# Mutating a nanobody against a Chloroflexota nucleotidyltransferase domain

The target is a nucleotidyltransferase domain-containing protein from Chloroflexota: MNTVAHSMEEGHTADEFAPYIAGLVRRERARRRRMRQRATQALEAARAAADLLRRRYGATRVRLFGSVLHPERFHERSDVDLAVEGLAPQDYLSAWATVNGSGAEFEIDLVDPRDCSPYIWEAVEREGVEI

The starting binder is a 122-residue nanobody: QVQLVETGGGLVQAGGSLRLSCAASGNTFSEMIPGWYRQAPGKQRELVAAIDTEGGTAYADSVQGRFTISRDNAKNAVYLQMNSLTPEDTAVYFCNARWKKWSYPNEKASYWGQGTQVTVSS

Predicted structure:
């Protein structure tokens, strides 16, 4: 006869945590809704940045990649990641400053294909979305 | 992990100058892209200036010609010389340092200081 096993099987601990677990689920669902809305706003910002990069800097190809493509993993500190082709290497800081100008809600990160890790560029080629 | 500490803020008369300093922890600062942002009451935070690893700089239009960003990698520091200040420059100024996320995928993208108040009186 296992007295310890009987005590552990009473289920009182699970019942005591049920309201707490329900609260955690509600908070997580609300967080996910906010992050999906935020990801939609990030996409709008990315498209505006891409238009500006083409117009002012002559960008030939702009691809969105990274966490914004996965809203379930997008969080409050997530950047908008853009792979940008057609800029001279020395123009990236100026372009970055321009797309991140006044009032930007999202930090937009510009990836130079000639100055990034091979793993990052492989991700851009595999899953990047033209915008 | 990088920590950034701003100094040099304060009260100054219009037309005056201030120099902000930002000290960074660690030996990786030379590989980062530091910058200065500012936020006035009721406004969104805006980029003021940035300086890359090669010494290239970018400035907001509103400060071009009046502000100068510089860096000293030996001291792990970045500076903002602010000249010809006007009341419109009143804001909390934040030091920021960014990795090139695409070159350092396992690093946090950016780090922020706590901010230093700059107040320009008429």
């Amino acid at each position: 006869m296992n007295t310890v096993a009987h005590s552990m099987e009473e289920g009182h601990t699970a019942d005591e945590f049920a309201p707490y677990i329900a609260g955690l689920v509600r908070r997580e669902r609300a967080r996910r809704r906010r992050m999906r809305q935020r990801a939609t706003q990030a996409l709008e910002a990315a498209r505006a940045a891409a238009d500006l990069l083409r117009r002012r800097y002559g960008a030939t190809r702009v691809r969105l990649f990274g966490s914004v493509l996965h809203p379930e993993r997008f969080h409050e500190r997530s950047d908008v990641d853009l792979a940008v082709e057609g800029l001279a290497p020395q123009d990236y800081l100026s372009a970055w400053a321009t797309v991140n100008g006044s009032g930007a809600e999202f930090e937009i990160d510009l990836v130079d294909p000639r100055d990034c890790s091979p793993y990052i560029w492989e991700a851009v080629e595999r899953e990047g979305v033209e915008i | 992990q990088v920590q950034l500490v701003e100094t040099g803020g304060g009260l100054v008369q219009a037309g005056g100058s201030l120099r902000l300093s930002c000290a960074a922890s660690g030996n990786t600062f030379s590989e980062m892209i530091p910058g200065w942002y500012r936020q006035a009451p009721g406004k969104q935070r805006e980029l003021v200036a940035a300086i890359d690893t090669e010494g290239g700089t970018a400035y907001a239009d509103s400060v071009q010609g009046r502000f100068t960003i510089s860096r000293d990698n030996a001291k792990n520091a970045v500076y903002l010389q602010m000249n010809s200040l006007t009341p419109e420059d009143t804001a909390v100024y934040f030091c920021n340092a960014r990795w090139k996320k695409w070159s350092y995928p396992n690093e946090k993208a950016s780090y922020w200081g706590q901010g230093t108040q700059v107040t320009v009186s008429s």

The binder's CDR2 and nearby framework rest on a target helix carrying L93, W96 and A97. Its CDR3 reaches the target's acidic D81, E107, D109 and D115, and hydrophobic V111 and I120. Numbering is sequential along each chain, not an antibody scheme. All structures and binding outcomes here are predictions, with no affinity measurements behind them.

Each mutant is made from and compared with the incumbent, the best design so far.

## A50G and D52S

What happens when two CDR2 side chains shrink? Computed binding goes down. Both originals touch the target's L93, and the mutant has no reliable pose. Less cover for that leucine may be the cause, but the mutations cannot be judged separately.

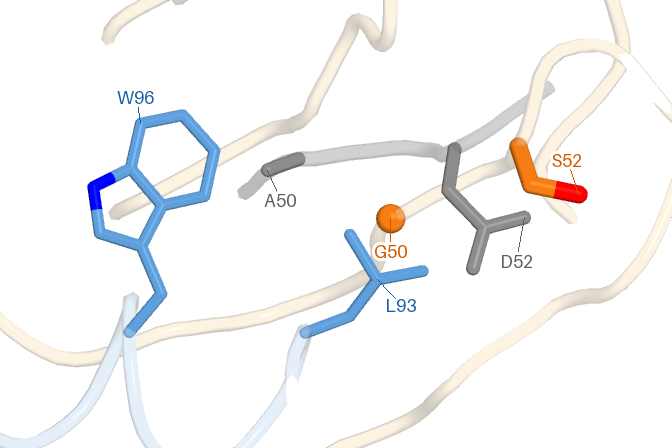
A50G and D52S near target L93 and W96, with old side chains gray, new ones orange and target residues blue. In every panel, a dashed line is a polar contact in that particular model; the text counts only contacts that most of the models share.

## R98K

Can lysine replace this CDR3 arginine? Predicted binding stays about the same. Lysine still lies against the target's W96 and pairs with E107, but drops the salt bridge to D109, which seems dispensable here. The incumbent keeps arginine.

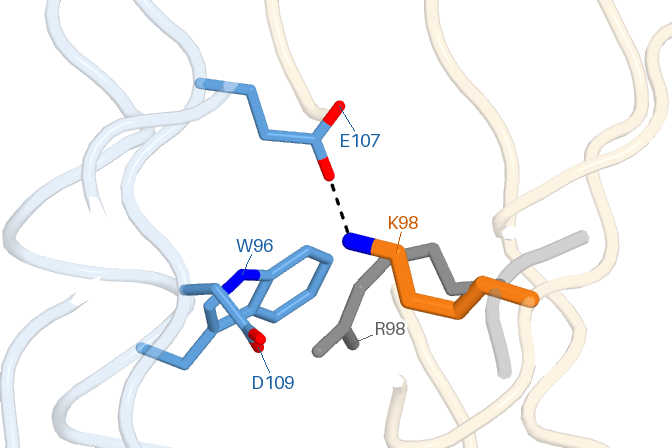
R98K with target W96, E107 and D109.

## D52K

What does reversing a CDR2 charge do? It is predicted to weaken binding. Aspartate sits against the target's L93, whereas lysine leaves the placement uncertain. A long, positive side chain may fit poorly there.

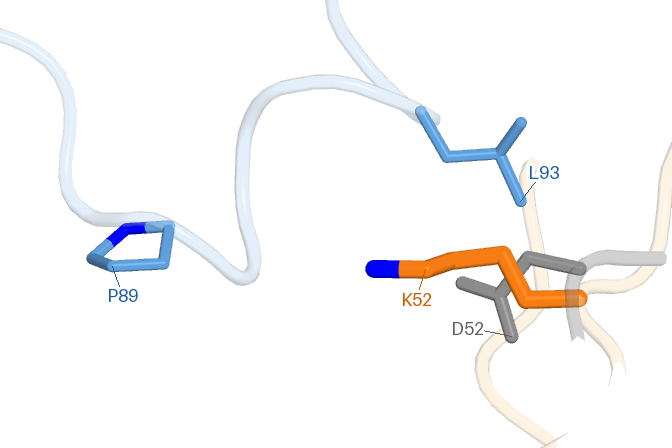
D52K beside target P89 and L93.

## T57I and K101A

How do two swaps to nonpolar residues fare? Computed binding falls, and no dependable pose emerges. In CDR2, T57 only grazes the target's L93, while K101 in CDR3 forms a salt bridge with its D81. Removing that charge is the likelier cause, though it is not tested alone.

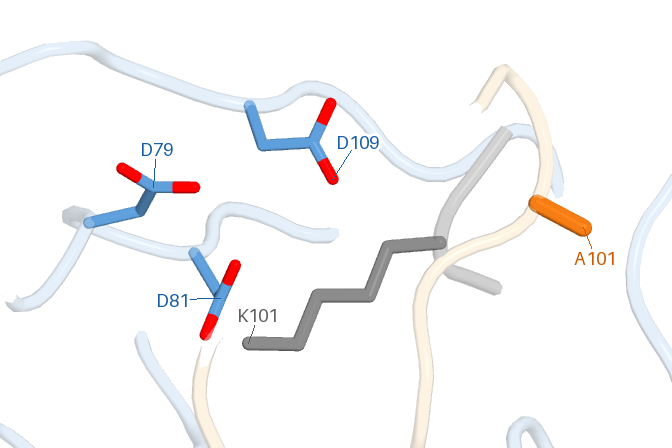
K101A with target D79, D81 and D109.

## K100N and S103L

What about asparagine and leucine in CDR3? They are predicted to strengthen binding. Position 100 trades a salt bridge with the target's D115 for hydrogen bonds to its side chain and backbone. Position 103 gives up a hydrogen bond to that backbone and nestles against D115 and C116. Binder K101 and D61 also gain salt bridges to target D109 and R56, respectively.

Closer polar pairing and added nonpolar contact may both contribute. This mutant becomes the incumbent.

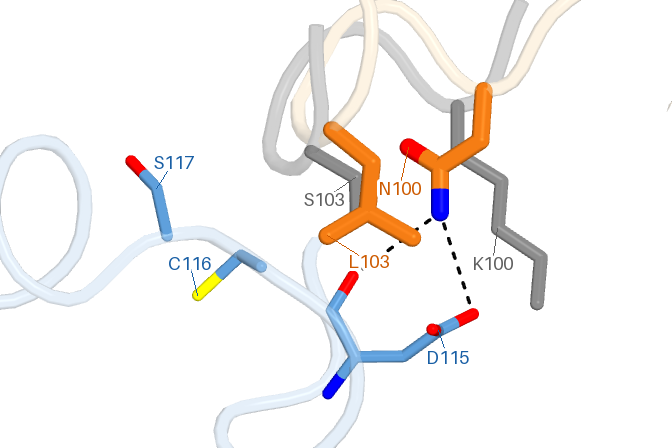
S103L and K100N with target D115, C116 and S117.

## A58S

Does a hydroxyl suit this CDR2 position? Computed binding goes down. Serine touches the target's L93 and S94 just as alanine does, while binder D61 loses its bridge to target R56. Even one extra atom may be awkward against the helix.

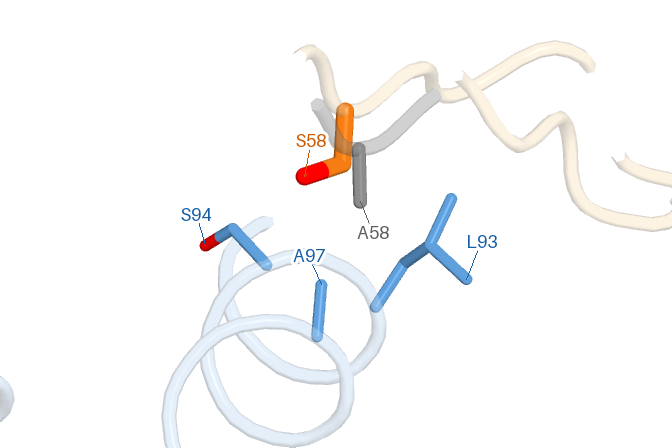
A58S against target L93, S94 and A97.

## S30A

Does removing a CDR1 hydroxyl matter? Predicted binding is essentially unchanged. Neither residue makes lasting contact with the target, and serine stays.

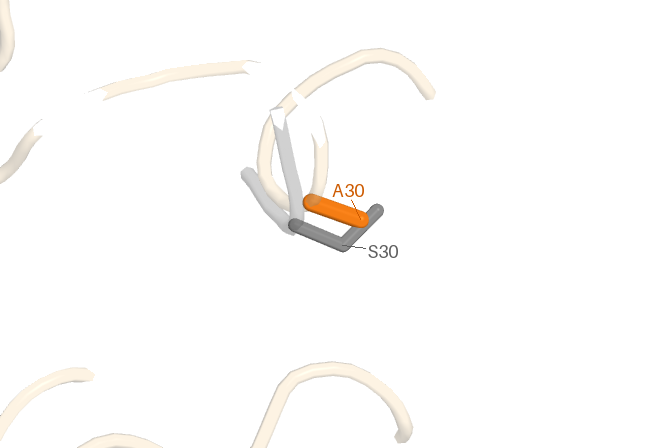
S30A, with no target residue near enough to draw.

## A58V

How does a branched side chain fare at 58? Valine is predicted to weaken binding. It adds the target's A97 to the L93 and S94 contacts, but the bridge from binder D61 disappears again. Since polar and nonpolar replacements both lose, size looks like the constraint.

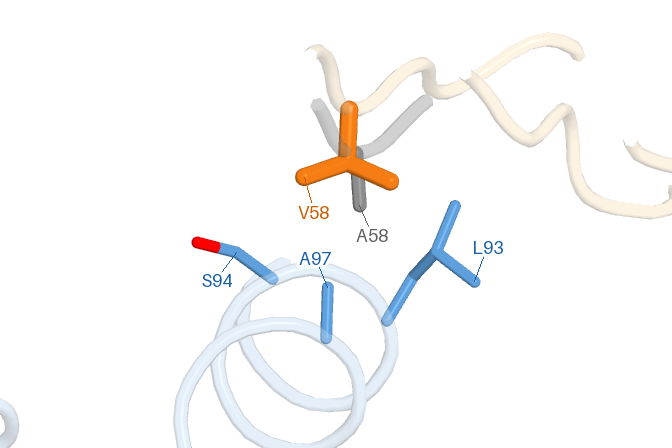
A58V against target L93, S94 and A97.

## T57E and L103F

What do a CDR2 acid and a CDR3 aromatic bring? Computed binding holds roughly level. Glutamate, like threonine, only brushes the target's L93. Phenylalanine keeps leucine's contact with target C116 but not D115. In the framework, L47 gains contact with target N100 and Q44 leaves target G103. Neither mutation is kept.

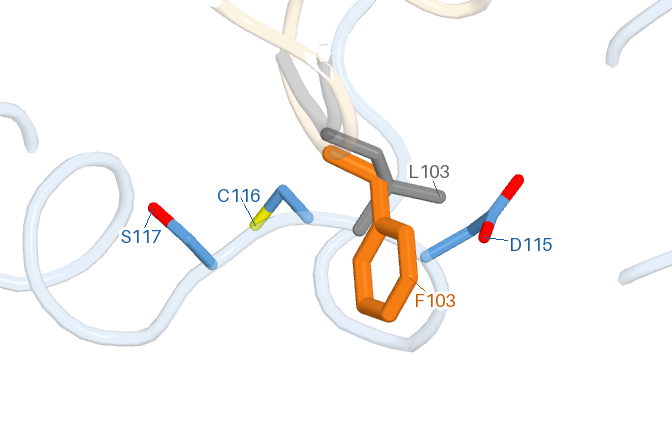
L103F with target D115, C116 and S117.

## R98K and N100W

What if lysine at 98 comes with tryptophan at 100? Computed binding drops. Lysine stays on the target's W96 without arginine's bridge to E107. Tryptophan also contacts W96, abandoning asparagine's hydrogen bonds to D115. Binder A50, D61 and W102 lose contacts too. R98K was neutral in the starting design, so suspicion falls on N100W.

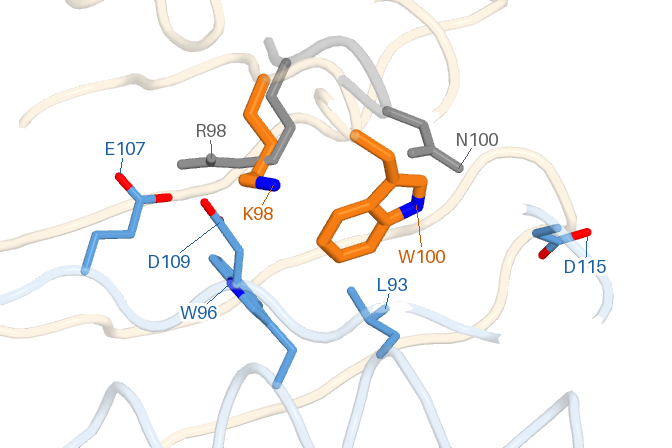
R98K and N100W with target L93, W96, E107, D109 and D115.

## A58L and R98Y

Is there room for leucine at 58 and tyrosine at 98? The pair is predicted to weaken binding greatly, and no trustworthy pose remains. Leucine probably crowds the target's L93 and S94, while tyrosine cannot form arginine's salt bridge with target E107. Their separate costs are unknown.

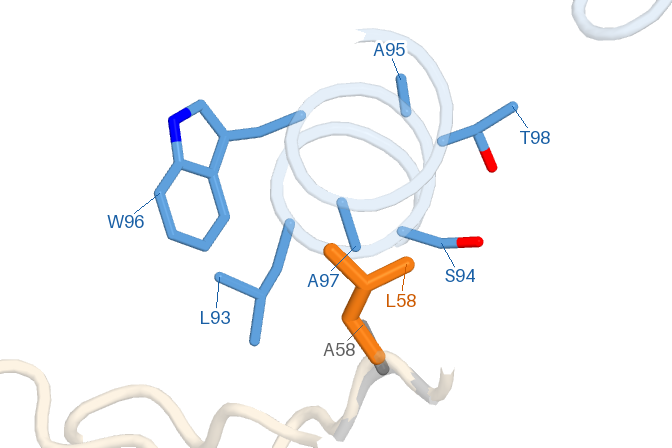
A58L overlaid on the incumbent's pose, with target L93 through T98.

## D52Y

Can an aromatic ring replace the aspartate beside the target's L93? Computed binding goes down sharply, with no settled pose. Together with D52K, this suggests little room for long or bulky side chains.

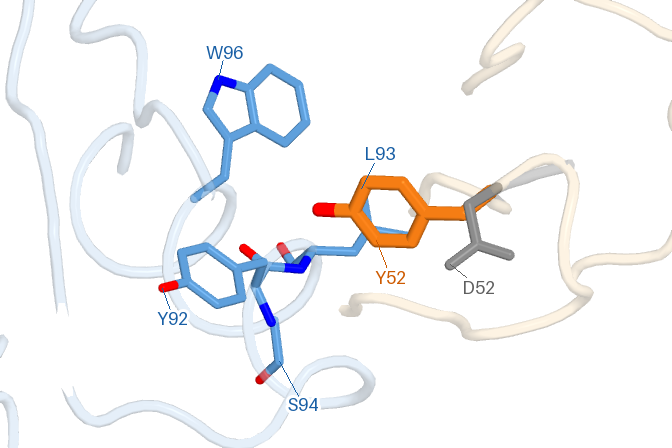
D52Y overlaid on the incumbent's pose, with target Y92, L93, S94 and W96.

## W102Y

What does changing CDR3's aromatic at 102 do? Computed binding goes up. Tyrosine keeps tryptophan's contacts with the target's F65, D81, D109, V111, C116 and I120, and the backbone hydrogen bond with S117. It adds a hydrogen bond to D81, so its hydroxyl plausibly suits this pocket's acidic edge.

Binder D61 loses its bridge here too, so that bridge appears inessential. This mutant is the new incumbent.

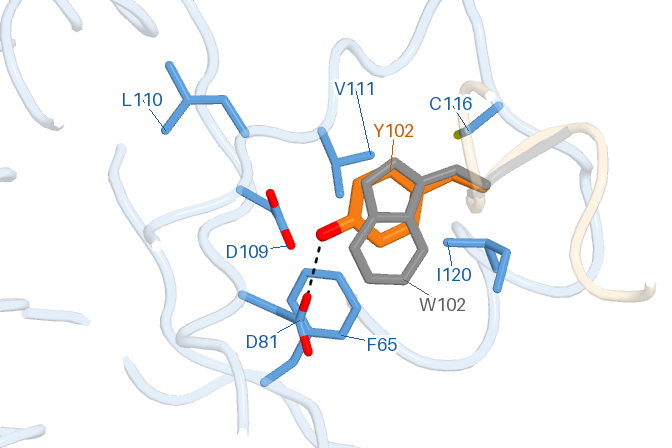
W102Y among target F65, D81, D109, V111, C116 and I120.

## Y102H

Can histidine do the same job? It is predicted to weaken binding. The hydrogen bonds to target D81 and S117 survive, but the ring no longer presses against D81, D109 or C116, and binder K101 stops packing against D109. The smaller ring probably underfills the pocket.

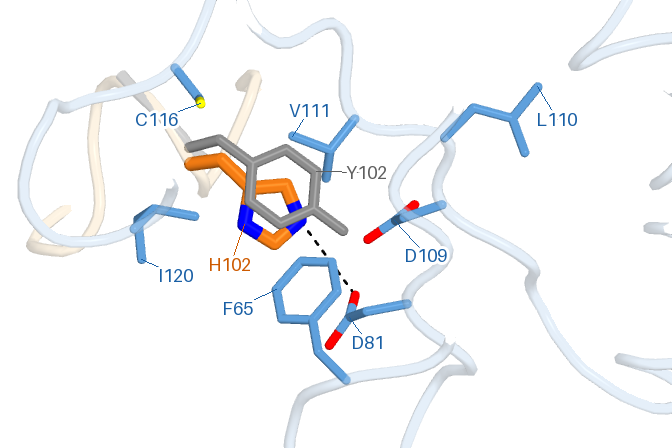
Y102H among target F65, D81, D109, V111, C116 and I120.

## I33F and A50L

How do larger hydrophobic residues in CDR1 and CDR2 fare? Computed binding declines. Phenylalanine loses isoleucine's faint touch on the target's L93, while leucine reaches W96 as well as L93. Framework residues Y37, Q44 and L47 also gain interactions, so the contacts do not explain the decline.

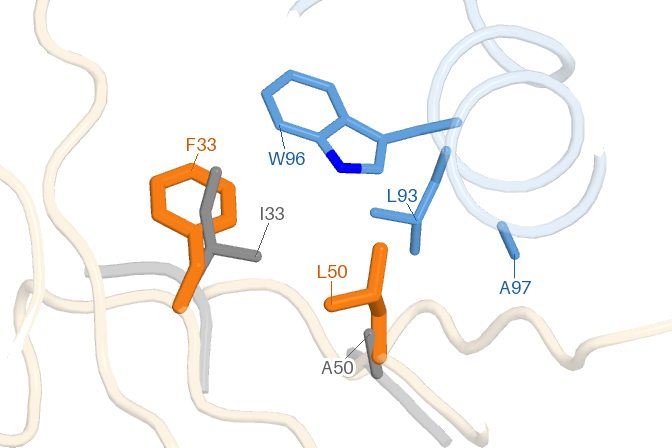
A50L and I33F near target L93, W96 and A97.

## G56N

What does giving this CDR2 glycine a side chain do? The mutation is predicted to strengthen binding. Glycine hardly reaches the target's L93, whereas asparagine rests against Q90, apparently extending the interface along the helix with a compatible polar group. This mutant takes over as incumbent.

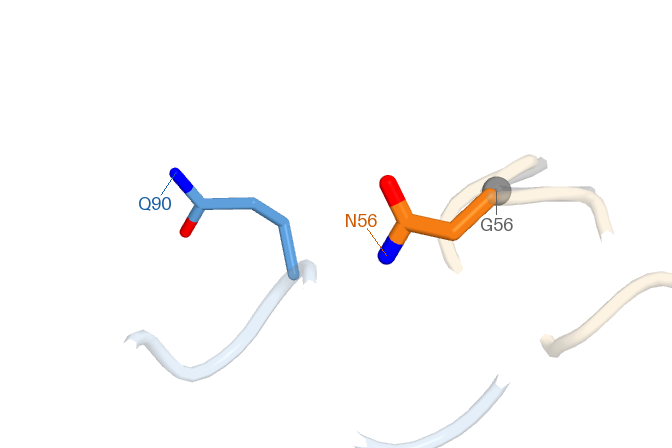
G56N beside target Q90.

## A58V and Y102H

How do these two mutations behave together? Computed binding falls steeply. Valine again reaches the target's A97, but histidine retains only its V111 contact and the backbone bond with S117. The binder shifts, bringing its P105 onto target Y119 and I120 while A50, N56 and N100 lose interactions. Each mutation lost on its own, and their costs seem to compound.

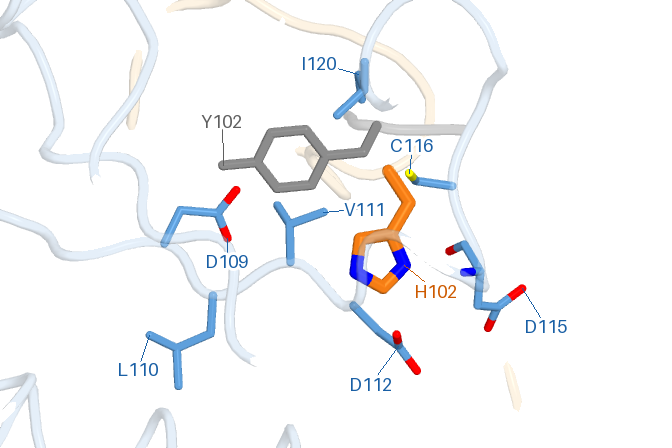
Y102H near target D109, V111, D115, C116 and I120.

## The resulting design

The overall best carries G56N, K100N, W102Y and S103L. It has a confidently modelled interface and is predicted to bind far more strongly than the start.

Its sequence is: QVQLVETGGGLVQAGGSLRLSCAASGNTFSEMIPGWYRQAPGKQRELVAAIDTEGNTAYADSVQGRFTISRDNAKNAVYLQMNSLTPEDTAVYFCNARWNKYLYPNEKASYWGQGTQVTVSS

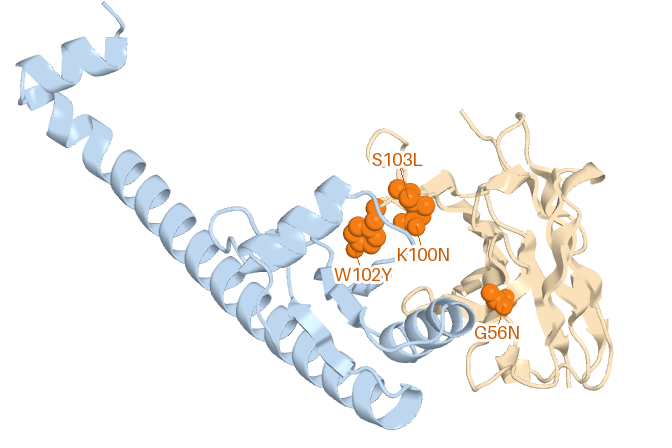
The whole final complex, with the target pale blue, the binder pale orange and side chains that differ from the start as orange spheres.

## What this target wants

In CDR3, the predictions favor tyrosine at 102, large enough to fill the pocket around target F65, V111 and I120 while hydrogen bonding to D81. Beside it, K101 supplies positive charge to target D79, D81 and D109. Asparagine at 100 and leucine at 103 are favored as a pair, offering hydrogen bonds to target D115 and a nonpolar surface for C116. Arginine at 98 covers target W96, and lysine served equally in the starting design.

Along the helix, the predictions favor compact binder residues: A50, D52 and A58 around target L93, with N56 reaching Q90. Framework L47 adds hydrophobic contact with target W96 and A97.

They argue against lysine or tyrosine at 52, enlarging A58, and histidine at 102. Extra contacts alone do not ensure stronger predicted binding.